Substitutions in a minibinder against Brucella phosphopantetheine adenylyltransferase

The target was phosphopantetheine adenylyltransferase from Brucella abortus biovar 1, an enzyme of coenzyme A biosynthesis. The site combined a methionine-rich helical surface with neighbouring loops that offered nonpolar side chains, exposed backbone and positive charge. All structures were computed, and each effect on binding was judged from a predicted interface rather than measured.

Target sequence: MTIAIYAGSFDPVTNGHIDVLKGALRLADQVIVAIGMHPGKKPLFSFDERVALIEASAKAVLHKDAARVSVIAFDGLVIDAARKHGAQLMVRGLRDGTDLDYEMQMAGMNGTMAPELQTVFLPADPAVRTITATLVRQIASMGGDIKPFVPVAVAAALNTKFKS

Starting minibinder, 86 residues: MSQIEEAIDLLEELIEEEGDDEYLEAVELARKMYEKDPSKEVQVLVIRALITIAERVKGEMPNPDTPHFEDVESLLRYLKRRLGLQ

Computed backbone of the complex, before any changes:
């Protein structure tokens, strides 16, 4: 059984994240979505809200394959979370060339520290390449239409967070 | 504390003030790698990683008047000098 870990803040989960998750499910039997916890920062959505949105969105978009997705918290290195949960693959999405230099450094360090774990890069589908959680939060805060960028459950949650 | 550890601490502080949360894990990874093996070969890898992280933090600052912008630039100059870059 192959287990992949997909780490990020997911604040909130976007259609870009779902695209990566679909790709990870082609590589592994199970995918762990690992939400990074950073005590010095205040997210838009609480951990429980992010879990609920990921689970609802996975069910709505991935249907029966959502059963192969689980969600955890971690508050240190992704390599330690991967070891704790028995993952063999660390999945990262690449949106453009500006990500590549950074992601190569991260993969190099992770590979040095945990040579048993394989980083895999998935290129973003052109349709979702420009979507980031930061952009989604900005558009929503200004009253813009976020439906094209996020799953339905996430759009509803954003409208609730920013209703006037 | 070595000068590399001081650079790691300073970059972490700058990220906490002005950076995206994702970079905090990257700095912690660099710290753990250095703590595990402080050889000259690993020091080069750590310094290269710190430069890459600091460049991302700087590039995401809105403008040069952003608080701590000069602190990130000073750190970058120090790290590049350690590596033999300008």
């Amino acid at each position: 059984m192959t287990i992949a870990i997909y780490a990020g803040s997911f604040d909130p989960v976007t259609n870009g994240h779902i695209d990566v998750l679909k790709g990870a499910l082609r590589l592994a039997d199970q995918v762990i979505v690992a939400i990074g916890m950073h005590p010095g920062k205040k997210p838009l959505f609480s951990f429980d809200e992010r879990v609920a949105l990921i689970e609802a969105s996975a069910k709505a978009v991935l249907h029966k394959d959502a059963a192969r997705v689980s969600v955890i918290a971690f508050d240190g290195l992704v390599i330690d979370a991967a070891r704790k949960h028995g993952a063999q693959l660390m999945v990262r999405g690449l949106r453009d060339g500006t990500d590549l230099d950074y992601e190569m450094q991260m993969a190099g360090m992770n590979g040095t520290m945990a040579p048993e774990l394989q980083t895999v890069f998935l290129p973003a589908d052109p349709a979702v390449r420009t979507i980031t959680a930061t952009l989604v939060r900005q558009i929503a805060s200004m009253g813009g239409d976020i439906k094209p960028f996020v799953p339905v459950a996430v759009a509803a949650a954003l409208n609730t967070k920013f209703k006037s | 504390m070595s000068q590399i550890e001081e650079a790691i601490d300073l970059l972490e502080e700058l990220i906490e003030e002005e950076g995206d949360d994702e970079y905090l894990e990257a700095v912690e990874l660099a710290r753990k790698m250095y703590e595990k093996d402080p050889s000259k070969e690993v020091q080069v890898l750590v310094i290269r990683a710190l430069i890459t992280i600091a460049e991302r933090v700087k590039g995401e600052m809105p403008n040069p008047d952003t608080p701590h912008f000069e602190d990130v630039e000073s750190l970058l100059r120090y790290l590049k000098r350690r590596l033999g870059l300008q």

In the starting model, binder helix 2 ran from target H38 and K41, past L77 and V78, to M109 and M113. Binder helix 3 lay against target Y102, Q105 and M109 and formed a salt bridge with D99. This sequence was the first lead, and each design was built on the current lead and compared with it.

The A26S+L29F design was predicted to bind far more weakly than the starting sequence. In binder helix 2, S26 exchanged alanine's contact with target M106 for a hydrogen bond to Y102, while F29 reached target I79 and left M113. Nearby, binder E25 lost its hold on target L77 and the V78 backbone, suggesting that the larger ring may have disturbed its neighbours.

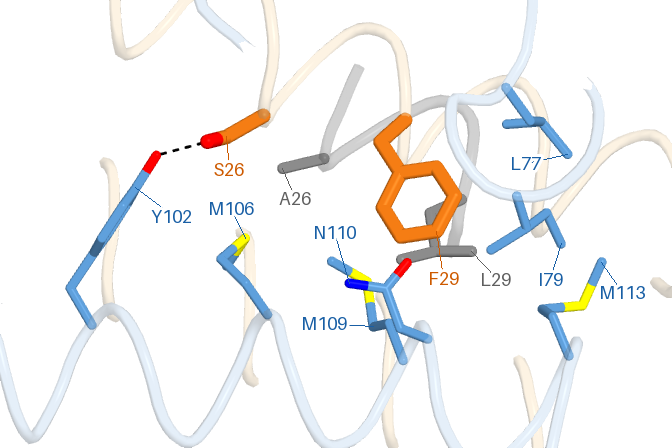
L29F and A26S are shown with old side chains in gray, new ones in orange, and target residues, including L77, I79, Y102 and M109, in blue. Each close-up shows one of several predicted models, with close polar atoms joined by dashes; only those that persist from model to model count as bonds in the text.

Here D21T+L29Y was examined, and predicted binding was greatly diminished. In the lead, binder D21 formed a salt bridge with target K41, and binder L29 sat among target L77, M109, N110 and M113. The variant could not be placed reliably, so its contacts were unknown and offered no explanation.

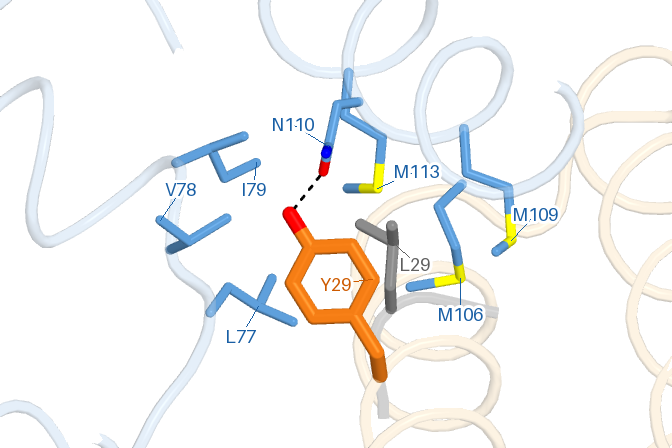
L29Y is shown with target L77, M109, N110 and M113.

Following E25K+I53L, modelled binding was sharply reduced. Binder E25, in helix 2, had accepted a hydrogen bond from the backbone of target V78. Lysine, a donor, instead bonded to the backbone of target M37, D75 and G76. In helix 3, L53 made firmer contact with target Y102 than isoleucine had. These new interactions apparently did not compensate for those lost.

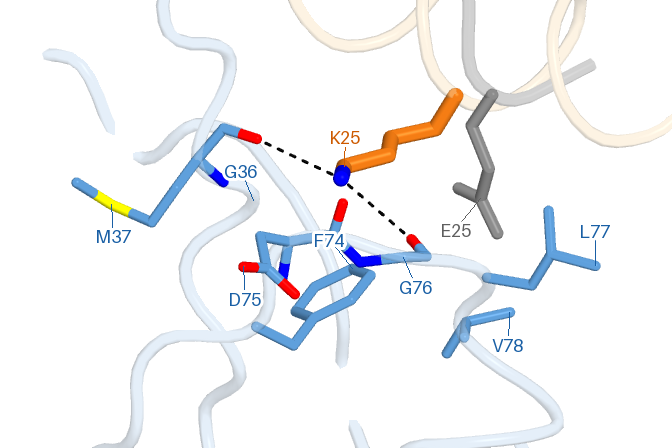
E25K is shown with target M37, D75, G76 and V78.

The interaction made by E25V+R48Y lost predicted strength against the current lead. Binder V25 touched target F74, but its nonpolar side chain could not reproduce glutamate's bond to the V78 backbone. Position 48 in helix 3 only grazed target Q105 with either residue, making position 25 the likelier source of the loss.

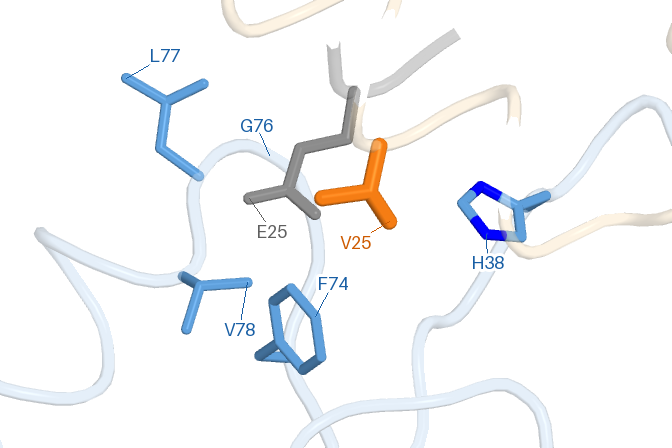
E25V is shown with target F74, L77 and V78.

When E25F+R56Y was examined, computed binding was diminished. Binder F25 lay against target G8, G36, H38 and F74 and gave up the V78 bond. In helix 3, Y56 preserved arginine's contacts with the target T98 backbone and Y102, but not its salt bridge to D99. Aromatic packing seemed a poor exchange for these polar interactions.

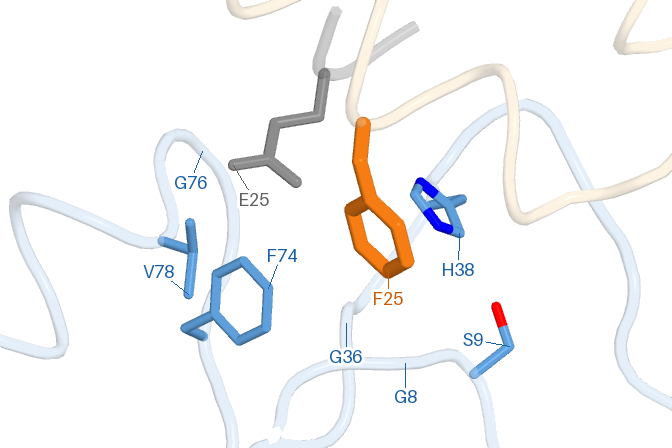
E25F is shown with target G8, G36, H38, F74 and V78.

Following D20E+A26S, predicted binding was enhanced, and this design became the current lead. Binder D20, in the loop before helix 2, had lacked a consistent partner. Glutamate, one methylene longer, formed a salt bridge with target R137 and a hydrogen bond with T134. Binder S26 again traded target M106 for a hydrogen bond to Y102, and binder A30 gained contact with target M109. Either substitution could have contributed, but serine's presence here cast further suspicion on L29F in the earlier pairing.

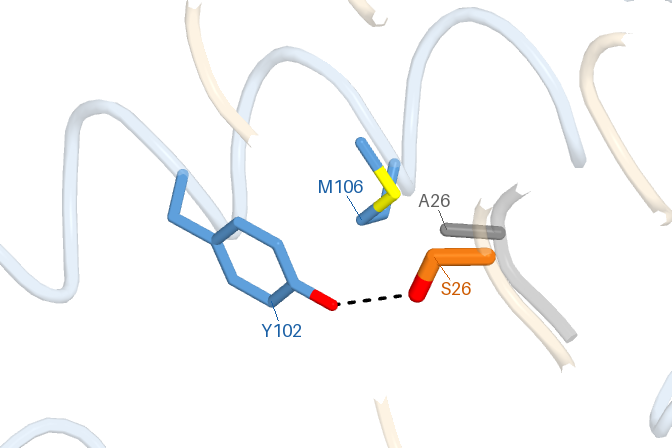
A26S is shown with target Y102 and M106.

The interaction made by I53L+R56H was modelled as weaker than that of the current lead. Binder residue 53 switched from target M106 to Y102. Binder H56 touched target T98 and Y102 but lost both the backbone hydrogen bond and the D99 salt bridge, plausibly because histidine is shorter than arginine and mostly neutral.

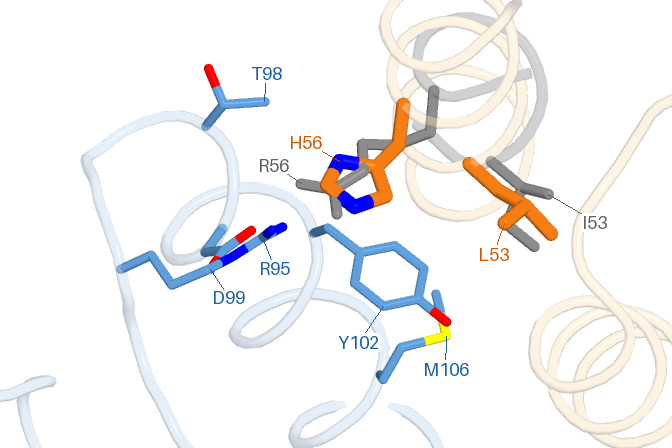
R56H and I53L are shown with target T98, D99, Y102 and M106.

Here L29E+R56Q was examined, and expected binding fell steeply. Binder E29 left target M109 and N110 and bonded to the V78 backbone, while neutral Q56 on the binder lost the salt bridge to target D99. The binder settled in a different position, breaking its backbone bonds to target K41 and its salt bridge to R137. A charge in leucine's largely nonpolar surroundings may have driven the rearrangement.

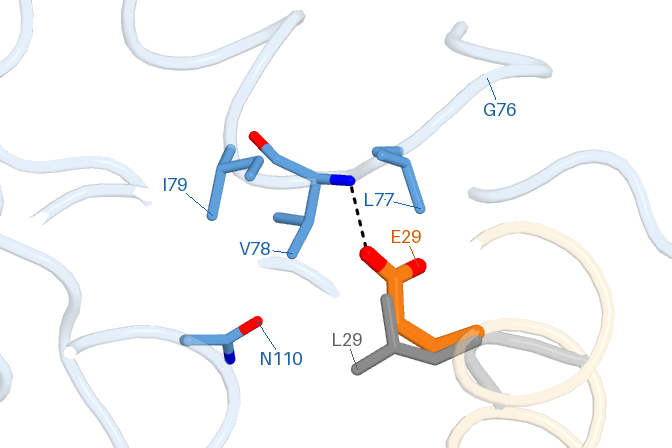
L29E is shown with target L77, V78 and N110, with the old binder overlaid on the new pose.

Following L29I+K32L, predicted binding was greatly reduced. Binder I29 kept target L77 and M109 but exchanged N110 for M113, and binder L32, a helical turn away, met target L77 as lysine had. These modest changes did not explain so large a loss. Isoleucine's branching near the backbone and the removal of lysine's charge were both possible causes.

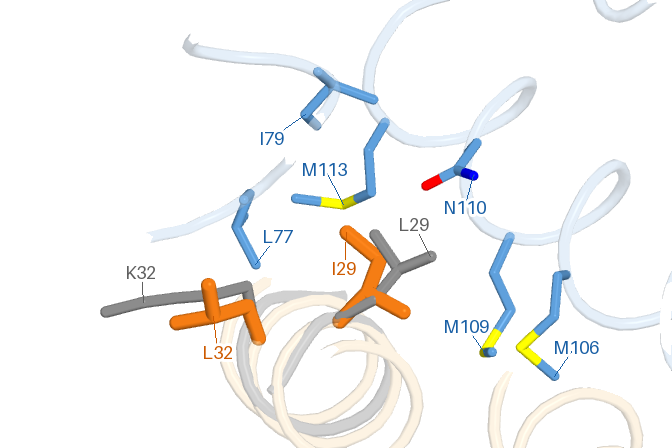
L29I and K32L are shown with target L77, M109, N110 and M113.

The R48K+R56D interaction lost computed strength against the current lead. Binder residue 48 remained at the margin, near target Q105. Binder D56 retained only its contact with target Y102, losing the bonds to T98 and D99. Placing a short acidic side chain where arginine had paired with an aspartate was the probable cost.

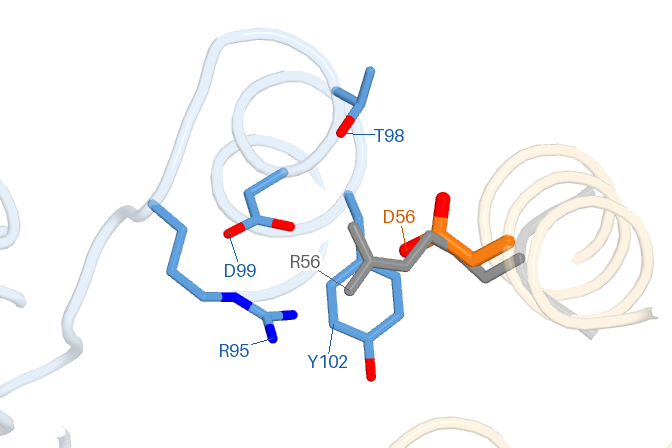
R56D is shown with target R95, T98, D99 and Y102.

When E22M+A30F was examined, modelled binding was greatly diminished. In helix 2 of the lead, E22 only skimmed target S9, R92 and Y102, while A30 rested against target M109. Phenylalanine might have crowded that methionine, but the variant gave no dependable binding geometry with which to check this.

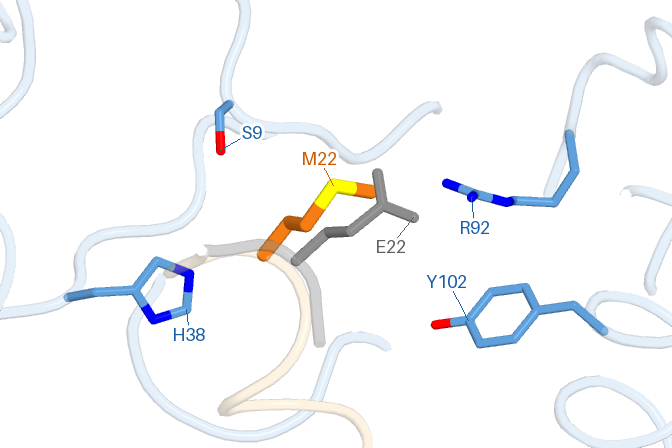
E22M is shown with target S9, H38, R92 and Y102, with the variant overlaid on the earlier design's pose.

Following G19S+R56W, predicted binding was sharply reduced. Binder W56 lay against target T98, D99 and Y102 without arginine's polar bonds. In the binder loop, S19 kept glycine's backbone bond to target K41, but that lysine lost its hydrogen bond to binder I15, its salt bridge to D21 and its contact with L24. Both regions may therefore have contributed.

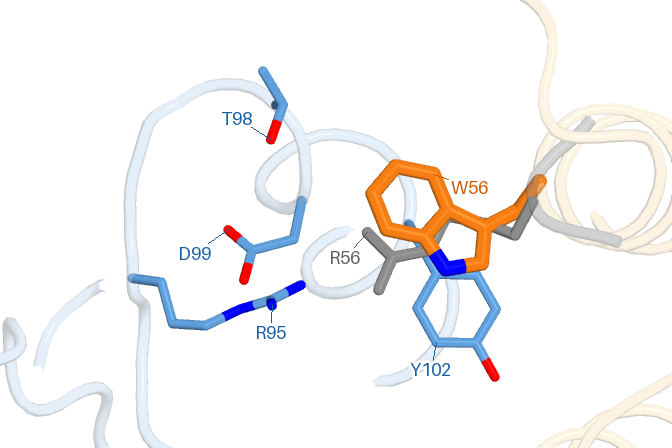
R56W is shown with target R95, T98, D99 and Y102.

The interaction made by D21A+L45Q gained predicted strength, and both substitutions entered the current lead. At the start of helix 2, A21 gave up the salt bridge to target K41 yet stayed against H38 and K41 and kept its backbone bond to H38. In helix 3, where leucine had only brushed target Q105, Q45 hydrogen-bonded to the target G108 backbone and touched M109. The gain could not be assigned to either change, but the K41 salt bridge appeared dispensable, as did the bond from binder R56 to target T98, which also disappeared.

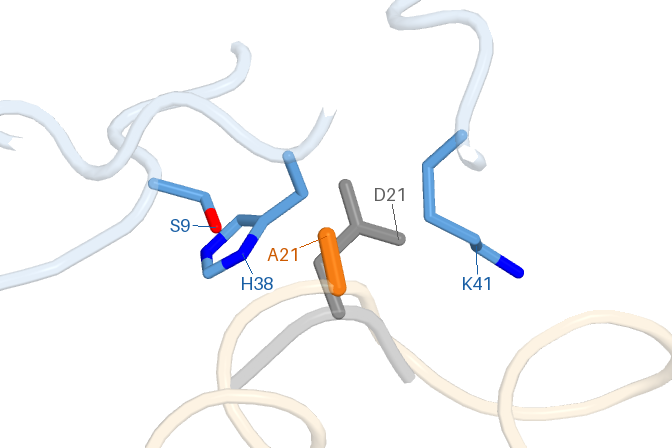
D21A is shown with target S9, H38 and K41.

Here E20K+A21D was examined, and computed binding was diminished. Binder K20 lost glutamate's interactions with target T134 and R137, as might be expected of a positive charge near arginine. The restored binder D21 touched target H38 and K41 without regaining its salt bridge, and the backbone bonds from binder I15, E16 and G19 to target K41 were lost.

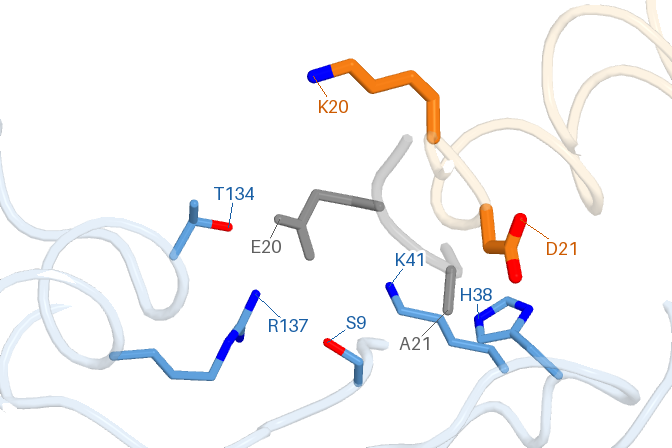
A21D and E20K are shown with target H38, K41, T134 and R137.

Following A21D+L29E, predicted binding was greatly reduced. Binder D21 did recover its salt bridge to target K41. However, binder E29 kept only target L77 and lost M109, while binder E25 detached from target L77 and V78. This again suggested that a carboxylate suited position 29 poorly.

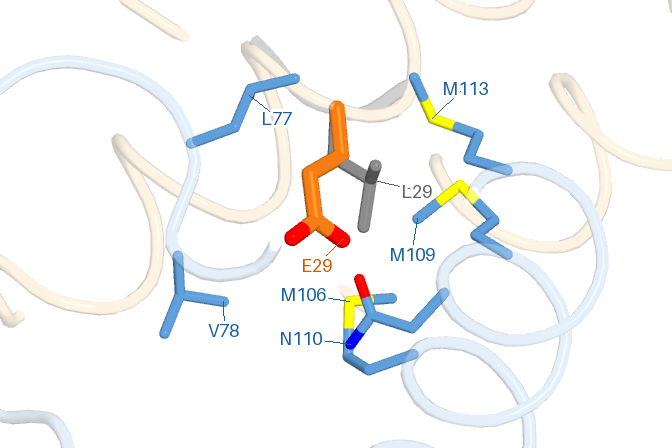
L29E is shown with target L77, V78 and M109.

The M33W+Q45D interaction was predicted to be weaker than that of the current lead. In helix 2, W33 met the same target residues as methionine, M109, T112 and M113, so its bulk brought no new partners. Binder D45 lost target G108 and M109, probably because aspartate is shorter than glutamine and cannot donate a hydrogen bond to a backbone carbonyl. Binder A30 and I53 also parted from target M109 and Y102, respectively.

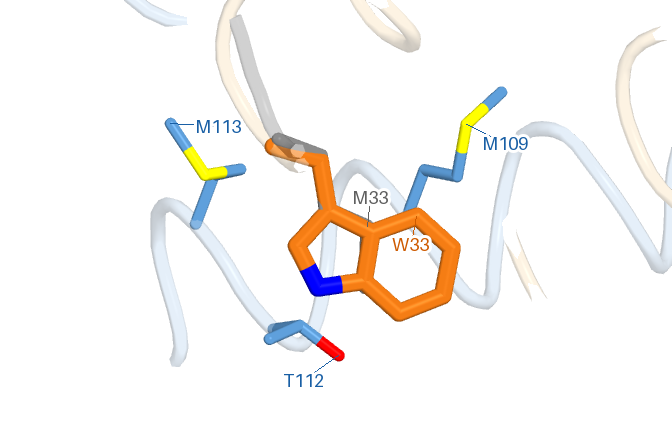
M33W is shown with target M109, T112 and M113.

When L24Y+A49N was examined, expected binding was greatly diminished. In helix 2, Y24 added target G40 to leucine's contacts with H38 and K41. In helix 3, N49 still touched target M109, but binder A30 lost that methionine and binder I53 lost target M106. A larger, polar residue at position 49 may have disrupted this nonpolar patch, although an effect of the tyrosine could not be excluded.

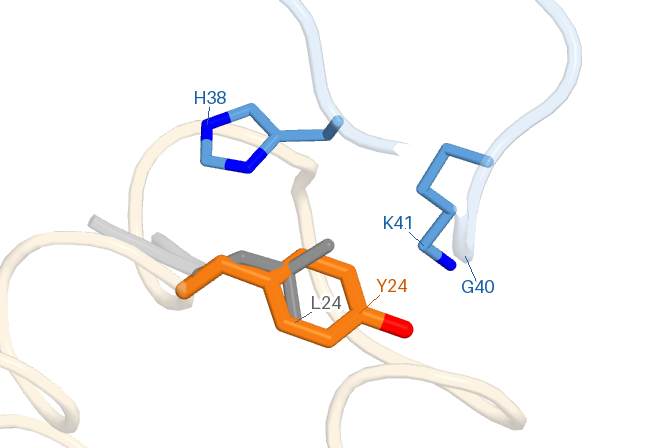
L24Y is shown with target H38, G40 and K41.

Following M33L+A49G, predicted binding was enhanced, and both substitutions were kept. Binder L33 preserved the contacts with target M109, T112 and M113. Binder G49 made only glancing contact with target Q105, M106 and M109, where alanine had rested against M109. No new interaction explained the gain. Leucine's lower flexibility or the space freed beside target M109 might have improved the fit.

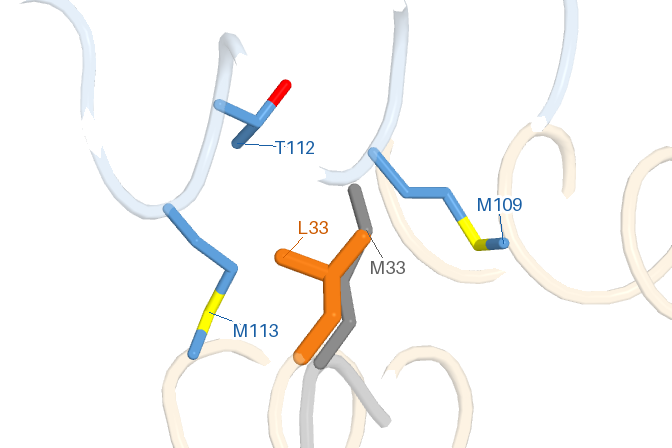
M33L is shown with target M109, T112 and M113.

The best design overall was D20E+D21A+A26S+M33L+L45Q+A49G. It was predicted to bind far better than the starting sequence, and its interface was modelled with confidence.

Final sequence: MSQIEEAIDLLEELIEEEGEAEYLESVELARKLYEKDPSKEVQVQVIRGLITIAERVKGEMPNPDTPHFEDVESLLRYLKRRLGLQ

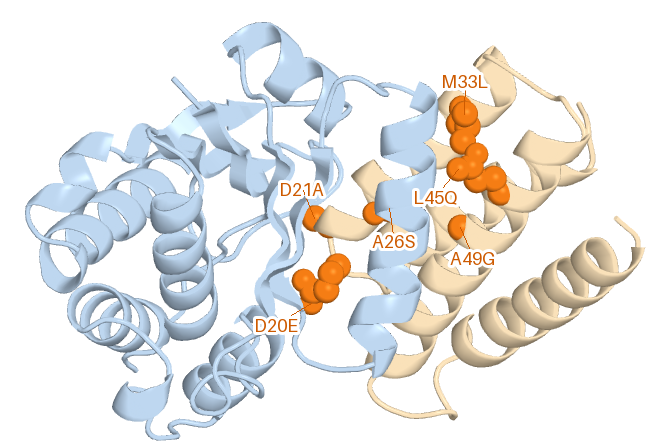
The final complex is shown with the target in pale blue, the binder in pale orange, and side chains that differ from the start as orange spheres.

Because substitutions were made in pairs, preferences at single positions remained inferences. The predictions favored a compact nonpolar centre on binder helix 2, with L29, A30 and L33 covering the surface formed by target L77, M109 and M113. Every design that replaced binder L29, whether with an aromatic, acidic or differently branched residue, fared far worse. On helix 3, they favored a very small residue at 49 and retention of I53 against target Y102 and M106.

Around this centre, the predictions favored polar side chains with suitable reach and charge. Binder E25 bonded to the target V78 backbone and binder R56 paired with target D99, and every design replacing either lost ground. The best design also placed glutamate at binder position 20 for target T134 and R137, serine at 26 for target Y102, and glutamine at 45 for target G108 and T112. Target K41 was held by the backbone of binder I15, E16 and G19, with alanine sufficient at 21. The predictions argued against lysine at binder position 20, large aromatics at 30 or 33, aspartate at 45, asparagine at 49, and exchanging the charged groups at 25 and 56 for additional packing.